Shaping a nanobody against a helical DUF4164 protein

An arginine projects from one helix of the target, a DUF4164 domain-containing protein from Alphaproteobacteria, amid a surface of acidic side chains and exposed leucines. In the starting model, a nanobody met it with a tyrosine, an asparagine, a leucine and an aspartate. All structures and binding outcomes described here were computed, and none was measured.

Target sequence: MSLSPHDFNLRNHCRSLRTEMAGVRSDLSRLETERSDLRQEWERITSERHDGATGDRLEAIKAEQGRLRGRINVSETLIRQANERLKALTNDWDISGCNRA

Starting nanobody: QVQLQESGGGLVQAGGSLRLSCAASGSTSGIGTMGWYRQAPGKQRELVAVIQSTFTLYADSVKGRFTISRDNAKNTVYLQMDSLRPEDTAVYYCNALSPSSGVRDYWGQGTQVTVSS

The predicted pose of the binder on its target:
């Protein structure tokens, strides 16, 4: 009926890991959606450039492409961090034996 | 519509600290990545720090000195600036990305940070 101190602590650790892993997966989904939206806008303005934009409009497109590239690079870095965190949590889950807890 | 209001700027001696705040108001549901950018006179606006959830990215020039954080309950992002240098002098702008079509950027009006030597 009652758990040993060790089993109680392991159960709390595994519960904490499950909660954090769920949070990271949710954050990753949001980040991936943001990256997808940025990439779609990049494709849209790049298509306008190929359709023959000139003069002031072309310069505005180039500036916007620069901004979007920077934000895409940021999103890719944050996604990499989230994936690395999820991998670390999964490893801790496995090493701790949480599948059996 | 999202409105961003910065505060906390001012004059400080080199080696000192400041804490900037940026409160978001309006249609704030779904705001994604938020951050701080800065622009010194005659220079282009540059990324200082961004945050989404617990994940952060810093410009190399501020790593170890600046810390970005976010209080989701208050829709507020903070920039703790320690070990300030004269080259940190700039107008600091808060930024937020919205998940609307076209991925809209929202910017604050900026707050001046001046670091005297």
């Amino acid at each position: 009926m009652s758990l040993s101190p060790h089993d109680f602590n392991l159960r709390n650790h595994c519960r904490s890991l499950r909660t954090e892993m769920a949070g990271v997966r949710s954050d990753l989904s949001r980040l991936e959606t943001e990256r997808s939206d940025l990439r779609q806008e990049w494709e849209r303005i790049t298509s306008e450039r190929h359709d023959g934009a000139t003069g002031d409009r072309l310069e505005a497109i180039k500036a916007e492409q620069g901004r979007l590239r920077g934000r895409i690079n940021v999103s890719e870095t944050l996604i990499r961090q989230a994936n690395e965190r999820l991998k670390a949590l999964t490893n801790d889950w496995d090493i701790s034996g949480c599948n059996r807890a | 519509q999202v409105q961003l209001q910065e505060s906390g700027g001012g004059l400080v001696q080199a080696g000192g600290s400041l804490r900037l705040s940026c409160a978001a108001s309006g249609s704030t549901s779904g705001i994604g990545t938020m951050g701080w950018y800065r622009q010194a006179p005659g220079k282009q606006r540059e990324l200082v720090a961004v945050i989404q959830s617990t994940f952060t990215l810093y410009a190399d020039s501020v790593k170890g000195r600046f810390t970005i954080s976010r209080d989701n309950a208050k829709n507020t992002v903070y920039l703790q600036m320690d070990s300030l240098r004269p080259e940190d002098t700039a107008v600091y702008y808060c930024n937020a990305l919205s998940p609307s079509s076209g991925v809209r950027d929202y910017w604050g009006q900026g707050t001046q940070v001046t670091v005297s030597s």

Residues are numbered sequentially along each chain, not by an antibody scheme. Each round mutated the working design, the best nanobody so far. Mutated residues always belong to the binder, and the partners they touch to the target.

Round 1. L57→I altered a CDR2 leucine resting on target V74 and T77, and G102→M a CDR3 glycine that grazed E41. Predicted affinity hardly changed, and neither was kept. I57 added L78, while M102 found no lasting partner, suggesting that its extra bulk went unused.

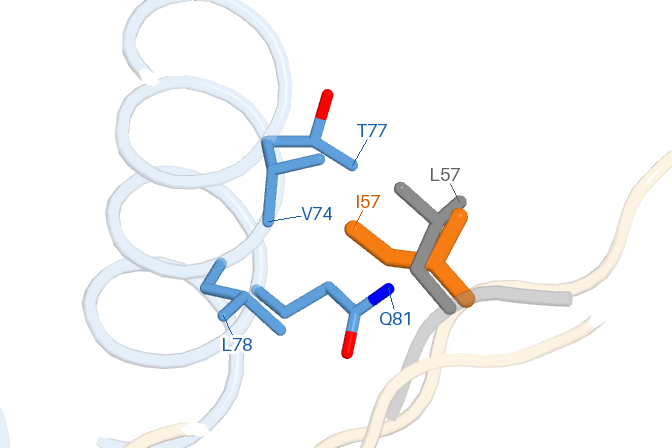
L57→I beside V74, T77, L78 and Q81, with the old side chain gray, the new one orange and target residues blue. Throughout, dashed lines are the polar contacts of just the one model drawn; only those that persist from model to model count as bonds in the text.

Round 2. N95→Q and D105→Y replaced two CDR3 partners of target R71: N95 hydrogen-bonded to it, and D105 formed salt bridges with it and R67. The modelled interface deteriorated sharply, and the pair was dropped. Y105 lay against L38, L68 and R71, but Q95 scarcely reached R71, and binder Y37 lost its hydrogen bond there. Packing apparently could not replace the polar network.

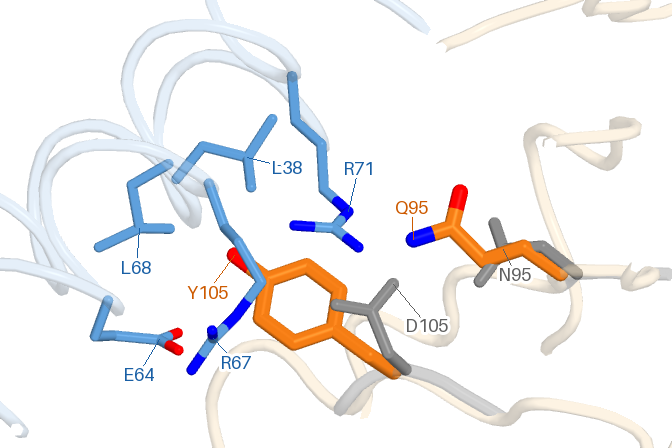
D105→Y and N95→Q near target L38, R67, L68 and R71.

Round 3. G102→E put an acid near target E41, while D105→V removed the carboxylate bridging R67 and R71. Predicted to bind far worse, this variant was discarded. E102 made no stable contact and V105 only brushed L38, leaving the lost salt bridges as the likeliest cause.

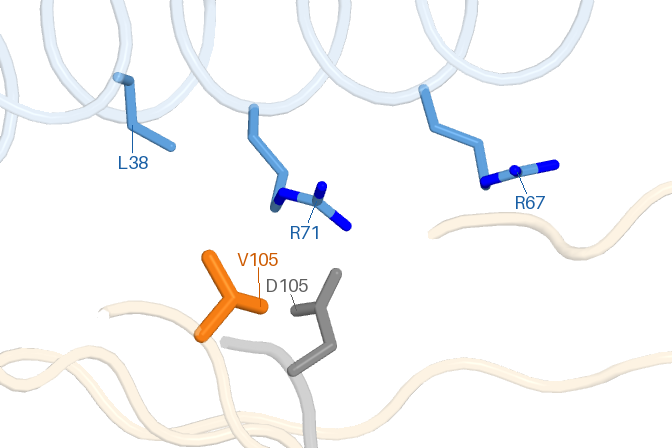
D105→V with target L38, R67 and R71.

Round 4. L57→D and L97→R put charges in place of leucines, the first touching target V74 and T77, the second, in CDR3, E34 and R71. Predicted affinity decreased steeply, and both were rejected. The nanobody could not be placed reliably, so an acid on a nonpolar patch and repulsion from R71 remained only possible explanations.

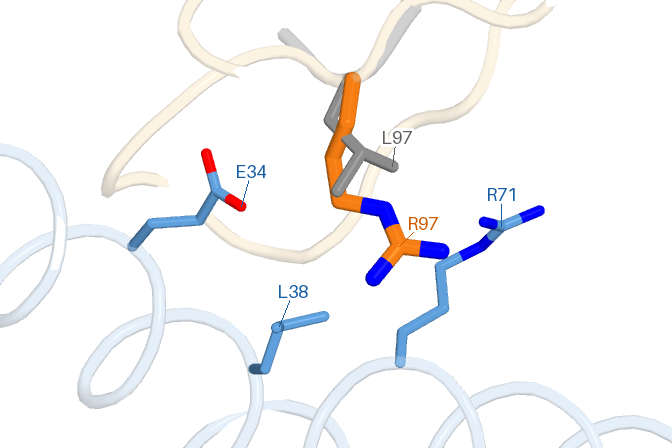
L97→R overlaid on the earlier pose, with target E34, L38 and R71.

Round 5. In CDR2, Q52→L changed a residue touching target L31, and F55→V trimmed a ring lying across D27, Q81, A82 and R85. The modelled interface improved, and both entered the working design. L52 spanned D27, R30 and L31, V55 nestled against D27, L78 and A82, and the binder backbone at 53 to 55 gained hydrogen bonds to D27. Together, the aliphatic residues probably let the loop sit more snugly.

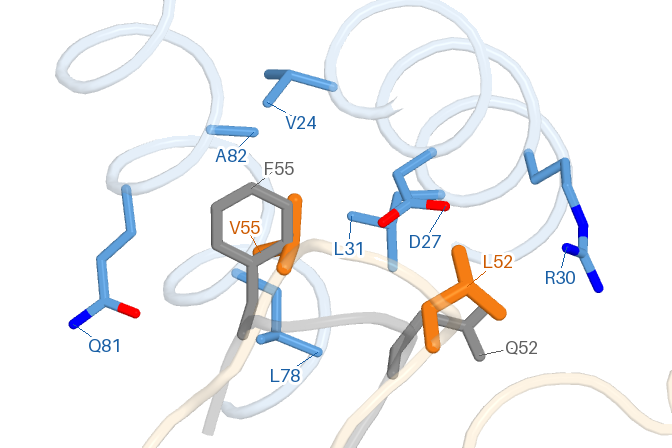
F55→V and Q52→L among target D27, R30, L31, L78 and A82.

Round 6. T54→R lengthened a CDR2 residue that touched target G23 and bonded through its backbone to D27; L57→N replaced the leucine on T77 and L78. The pair outperformed the working design in silico and was adopted. R54 stretched along G23 and V24 to a salt bridge with E20 and added a backbone bond to R85, while N57 hydrogen-bonded to Q81. Either set of polar contacts could have contributed.

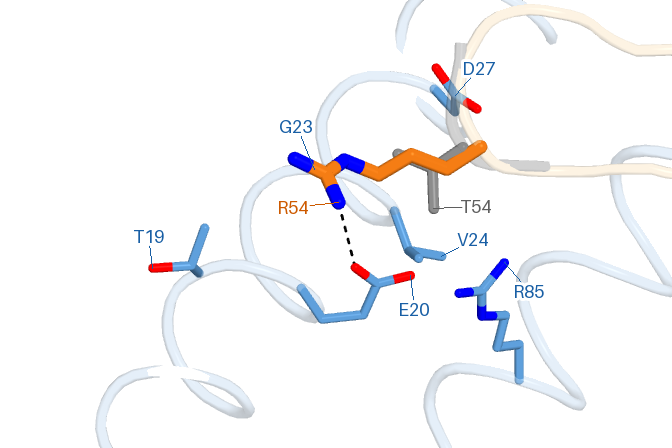
T54→R with target E20, G23, V24, D27 and R85.

Round 7. G32→L enlarged a CDR1 glycine just reaching target R30 and E34, and R54→E reversed the charge paired with E20. Predicted affinity decreased greatly, so neither was retained. E54 sat close to E20, where repulsion was likely. L32 pressed on R30 and E34, perhaps crowding binder T33, which lost a hydrogen bond to E34.

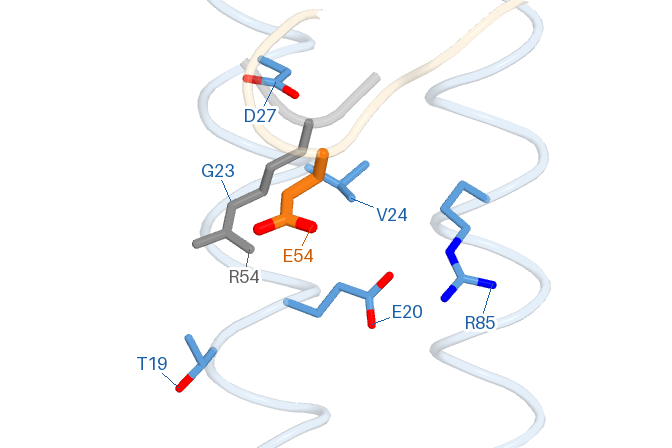
R54→E near target E20, G23, V24 and D27.

Round 8. T33→D in CDR1 and P99→R in CDR3 changed residues that respectively hydrogen-bonded to and leaned on target E34. The variant was predicted to bind about equally well and was set aside. D33 formed a salt bridge with R71, and R99 another with D37, but placing D33 beside the like-charged E34 may have offset these gains.

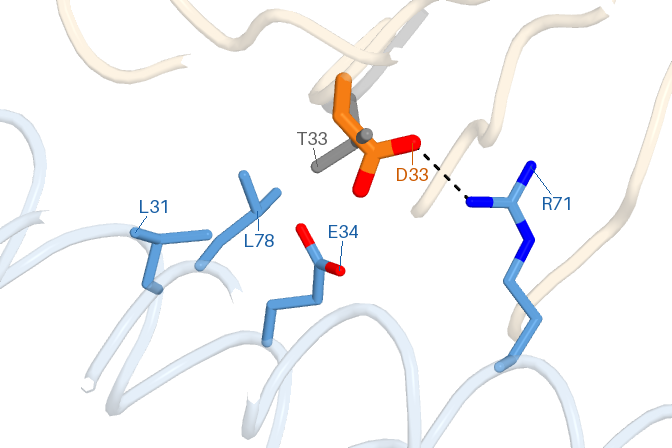
T33→D among target L31, E34, R71 and L78.

Round 9. N57→V removed the amide bonded to target Q81, and P99→D the proline against E34. Performance in silico was level, and the working design stood. V57 contacted T77 and L78, and D99 paired with R30, possibly compensating for the missing Q81 bond and one lost between binder T33 and E34.

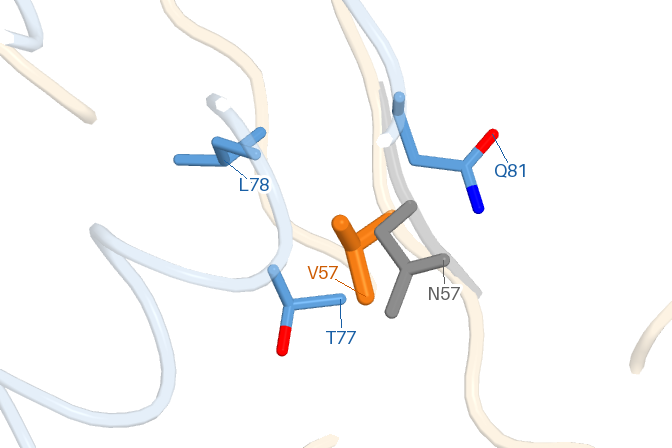
N57→V beside target T77, L78 and Q81.

Round 10. L52→E introduced an acid where leucine covered target D27, R30 and L31, and D105→Q neutralized the partner of R67 and R71. The combination was expected to hurt binding severely and was abandoned. No dependable pose emerged to explain why, although the result matched the earlier losses of D105.

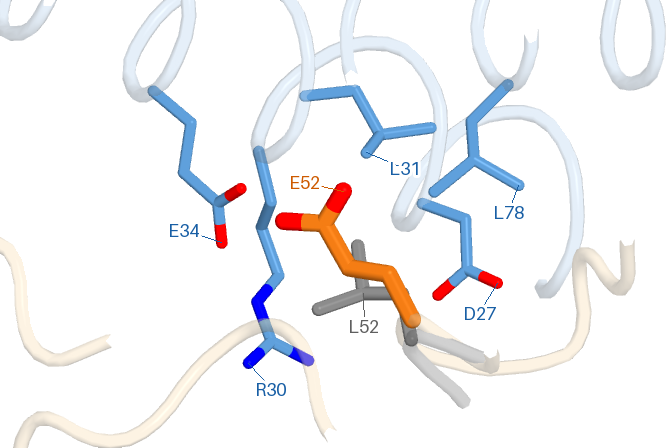
L52→E superimposed on the earlier pose, with target D27, R30, L31 and E34.

Round 11. R54→E again replaced the partner of target E20, now alongside G102→W at a glycine skimming E41 and R67. The variant underperformed in silico and was not kept. E54 held its backbone bond to D27 but lost the E20 salt bridge and the R85 bond. Since W102 engaged nothing consistently, the missing arginine was the more plausible cause.

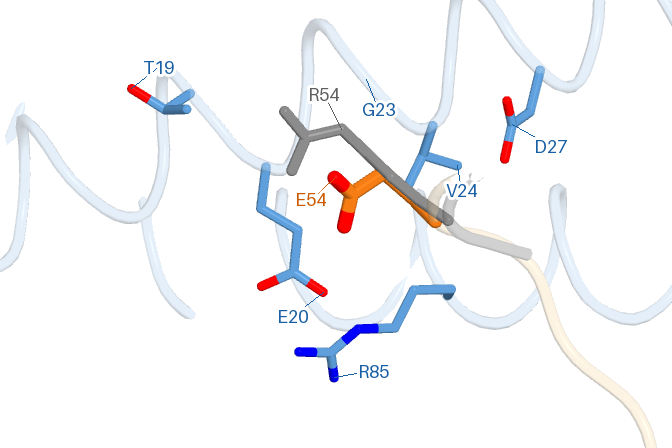
R54→E with target E20, G23, D27 and R85.

Round 12. R54→K swapped the base facing target E20, and N95→Y enlarged a hydrogen-bonding partner of R71. Predicted affinity decreased, and both were dropped. The salt bridge and hydrogen bond survived, yet K54 lacked the contacts with V24 and R85. Arginine may have offered more than charge, or tyrosine may have fitted poorly.

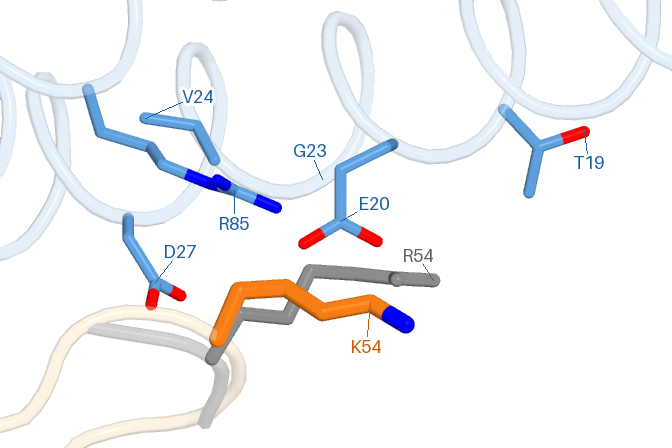
R54→K with target E20, G23, V24, D27 and R85.

Round 13. L52→F enlarged the residue on target D27, R30 and L31, while L97→P altered a neighbor of R71. The modelled interface deteriorated, and the pair went no further. Both new residues kept those partners, but binder T33 and Y37 lost hydrogen bonds to E34 and R71, respectively. Proline restricts the backbone and may have reshaped CDR3, where binder S98 now bonded to R71.

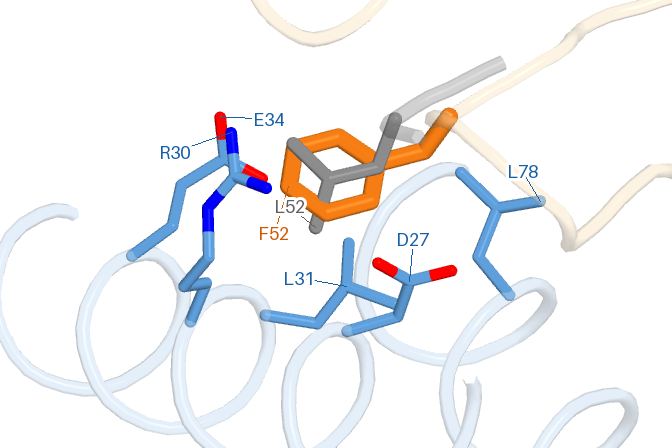
L52→F against target D27, R30 and L31.

Round 14. R54→K, at the salt bridge to target E20, was combined with D105→L, at those to R67 and R71. This nanobody was predicted to bind much worse and was rejected. Its placement was too uncertain for contacts to be read, but a leucine would leave both target arginines without their acidic partner.

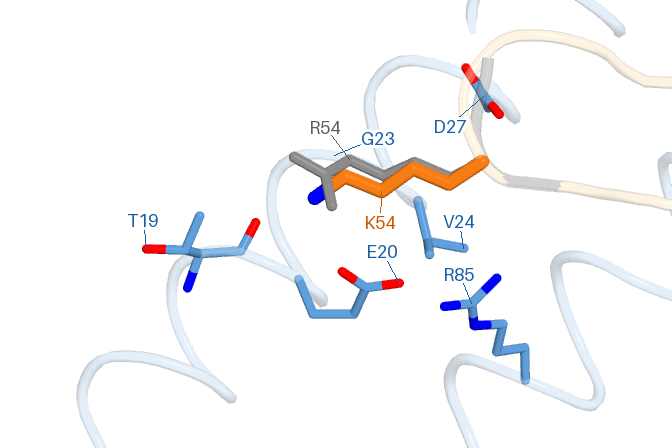
R54→K laid over the earlier pose, with target E20, G23, V24 and D27.

Round 15. G32→Y and P99→Y placed aromatic rings where glycine had grazed target R30 and E34 and proline had rested on E34. The pair underperformed badly in silico and was discarded. Y32 hydrogen-bonded to S26 and D27, and both rings met R30, but binder V50, L52 and V55 lost contact with V74, R30 and L78, respectively. The added bulk may have unseated CDR2.

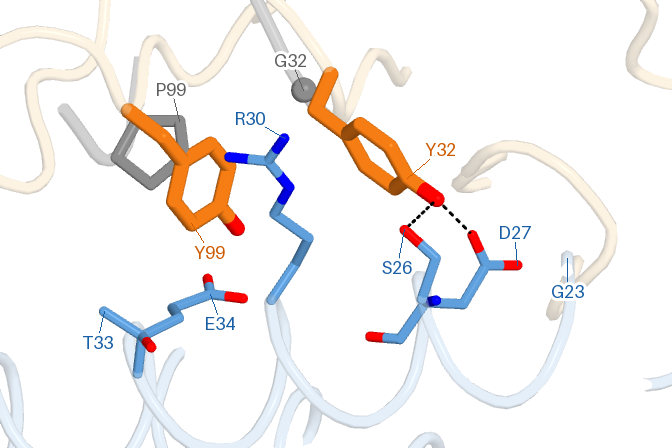
G32→Y and P99→Y near target S26, D27, R30 and E34, with the old binder laid onto the new pose.

Round 16. S53→G removed the side chain of a CDR2 residue whose backbone bonded to target D27, and P99→T replaced the proline on E34. Predicted affinity increased, and both were carried forward. T99 hydrogen-bonded to D37 and packed against L38; G53 made only slight contact, while binder V55 gained L31. Threonine's hydroxyl and methyl plausibly suited the adjacent acid and leucine, though glycine's flexibility may also have mattered.

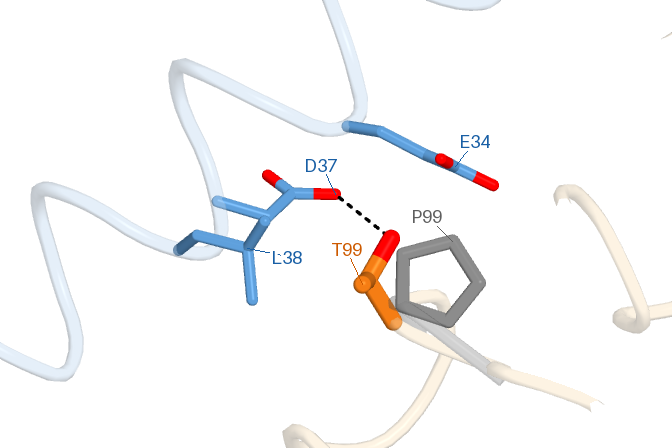
P99→T with target E34, D37 and L38.

Round 17. L52→F was tried again over target D27, R30 and L31, with V103→I at a CDR3 residue touching L38 and E41. The modelled interface was about as good as before, and neither was adopted. F52 kept the same partners, and I103 added D37 and L68 without evident benefit. This tolerance of phenylalanine hinted that proline had been the liability in round 13.

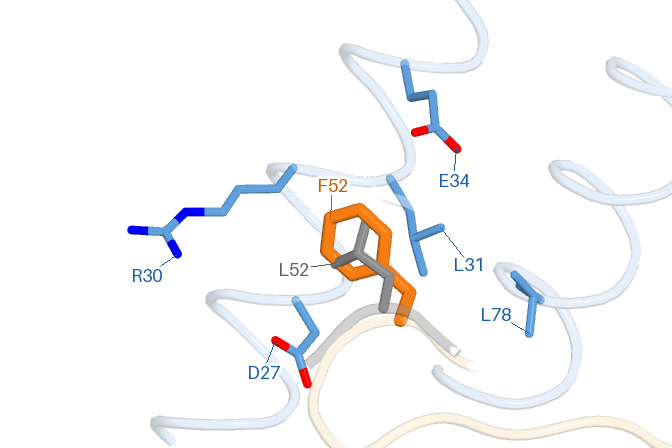
L52→F among target D27, R30, L31, E34 and L78.

Round 18. T56→W enlarged a CDR2 residue in faint contact with target L78 and Q81, and N95→D turned the amide bonded to R71 into an acid. Expected neither to help nor to hurt, they were left out. W56 lay on R85 and D95 formed a salt bridge with R71; the contacts did not explain why no gain followed.

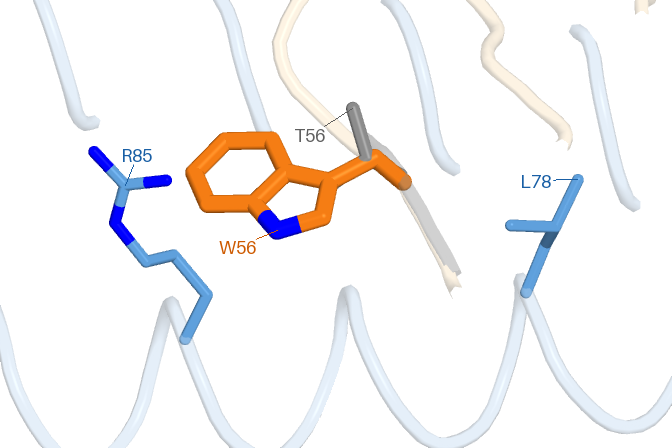
T56→W beside target L78 and R85.

Round 19. V55→D put a charge amid target D27, L31, L78, Q81 and A82, and V103→P changed the residue on L38 and E41. The variant was predicted to bind worse and was not retained. P103 preserved its contacts, whereas D55 gained a salt bridge with R85 but lost both leucines and sat close to D27. Repulsion and lost packing probably outweighed the new ion pair.

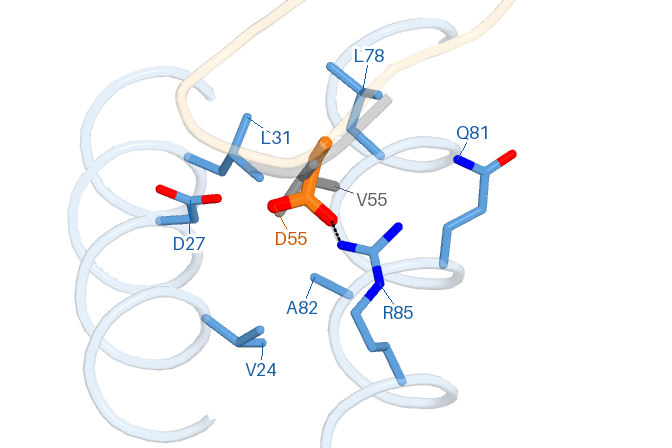
V55→D among target D27, L31, L78, A82 and R85.

The best design was the one from round 16, carrying Q52→L, S53→G, T54→R, F55→V, L57→N and P99→T. It was predicted to bind far better than the starting nanobody, with a confidently modelled interface.

Final nanobody: QVQLQESGGGLVQAGGSLRLSCAASGSTSGIGTMGWYRQAPGKQRELVAVILGRVTNYADSVKGRFTISRDNAKNTVYLQMDSLRPEDTAVYYCNALSTSSGVRDYWGQGTQVTVSS

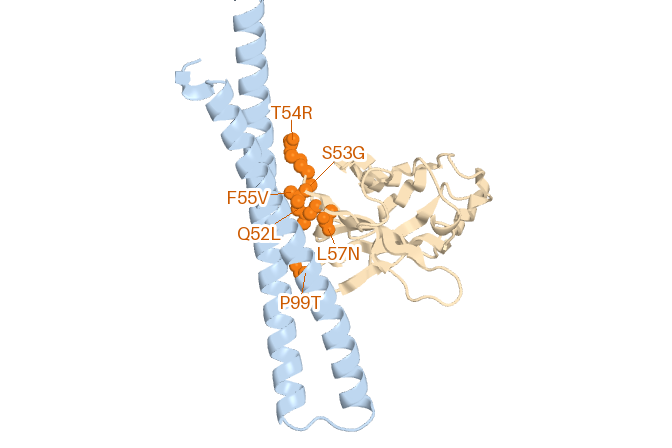
The final complex, with the target pale blue, the binder pale orange and side chains that differ from the start as orange spheres.

Against this target, the predictions favored a polar network around its R71, built from binder D105, N95 and framework Y37. Every variant lacking D105 fared far worse, although each carried a second mutation. In CDR2, they favored a hydrophobic residue at 52 over target L31, arginine at 54 reaching E20, and a compact nonpolar residue at 55 between L31 and L78. Binder position 57 accepted asparagine or an aliphatic side chain, and threonine at 99, facing D37 and L38, was favored together with glycine at 53.

Judging from the paired mutations, the features to avoid were acids in CDR2, bulky residues at 32, and proline or arginine at 97. Extra salt bridges and larger side chains often left predicted affinity unchanged, and counted for little when they displaced existing packing or hydrogen bonds.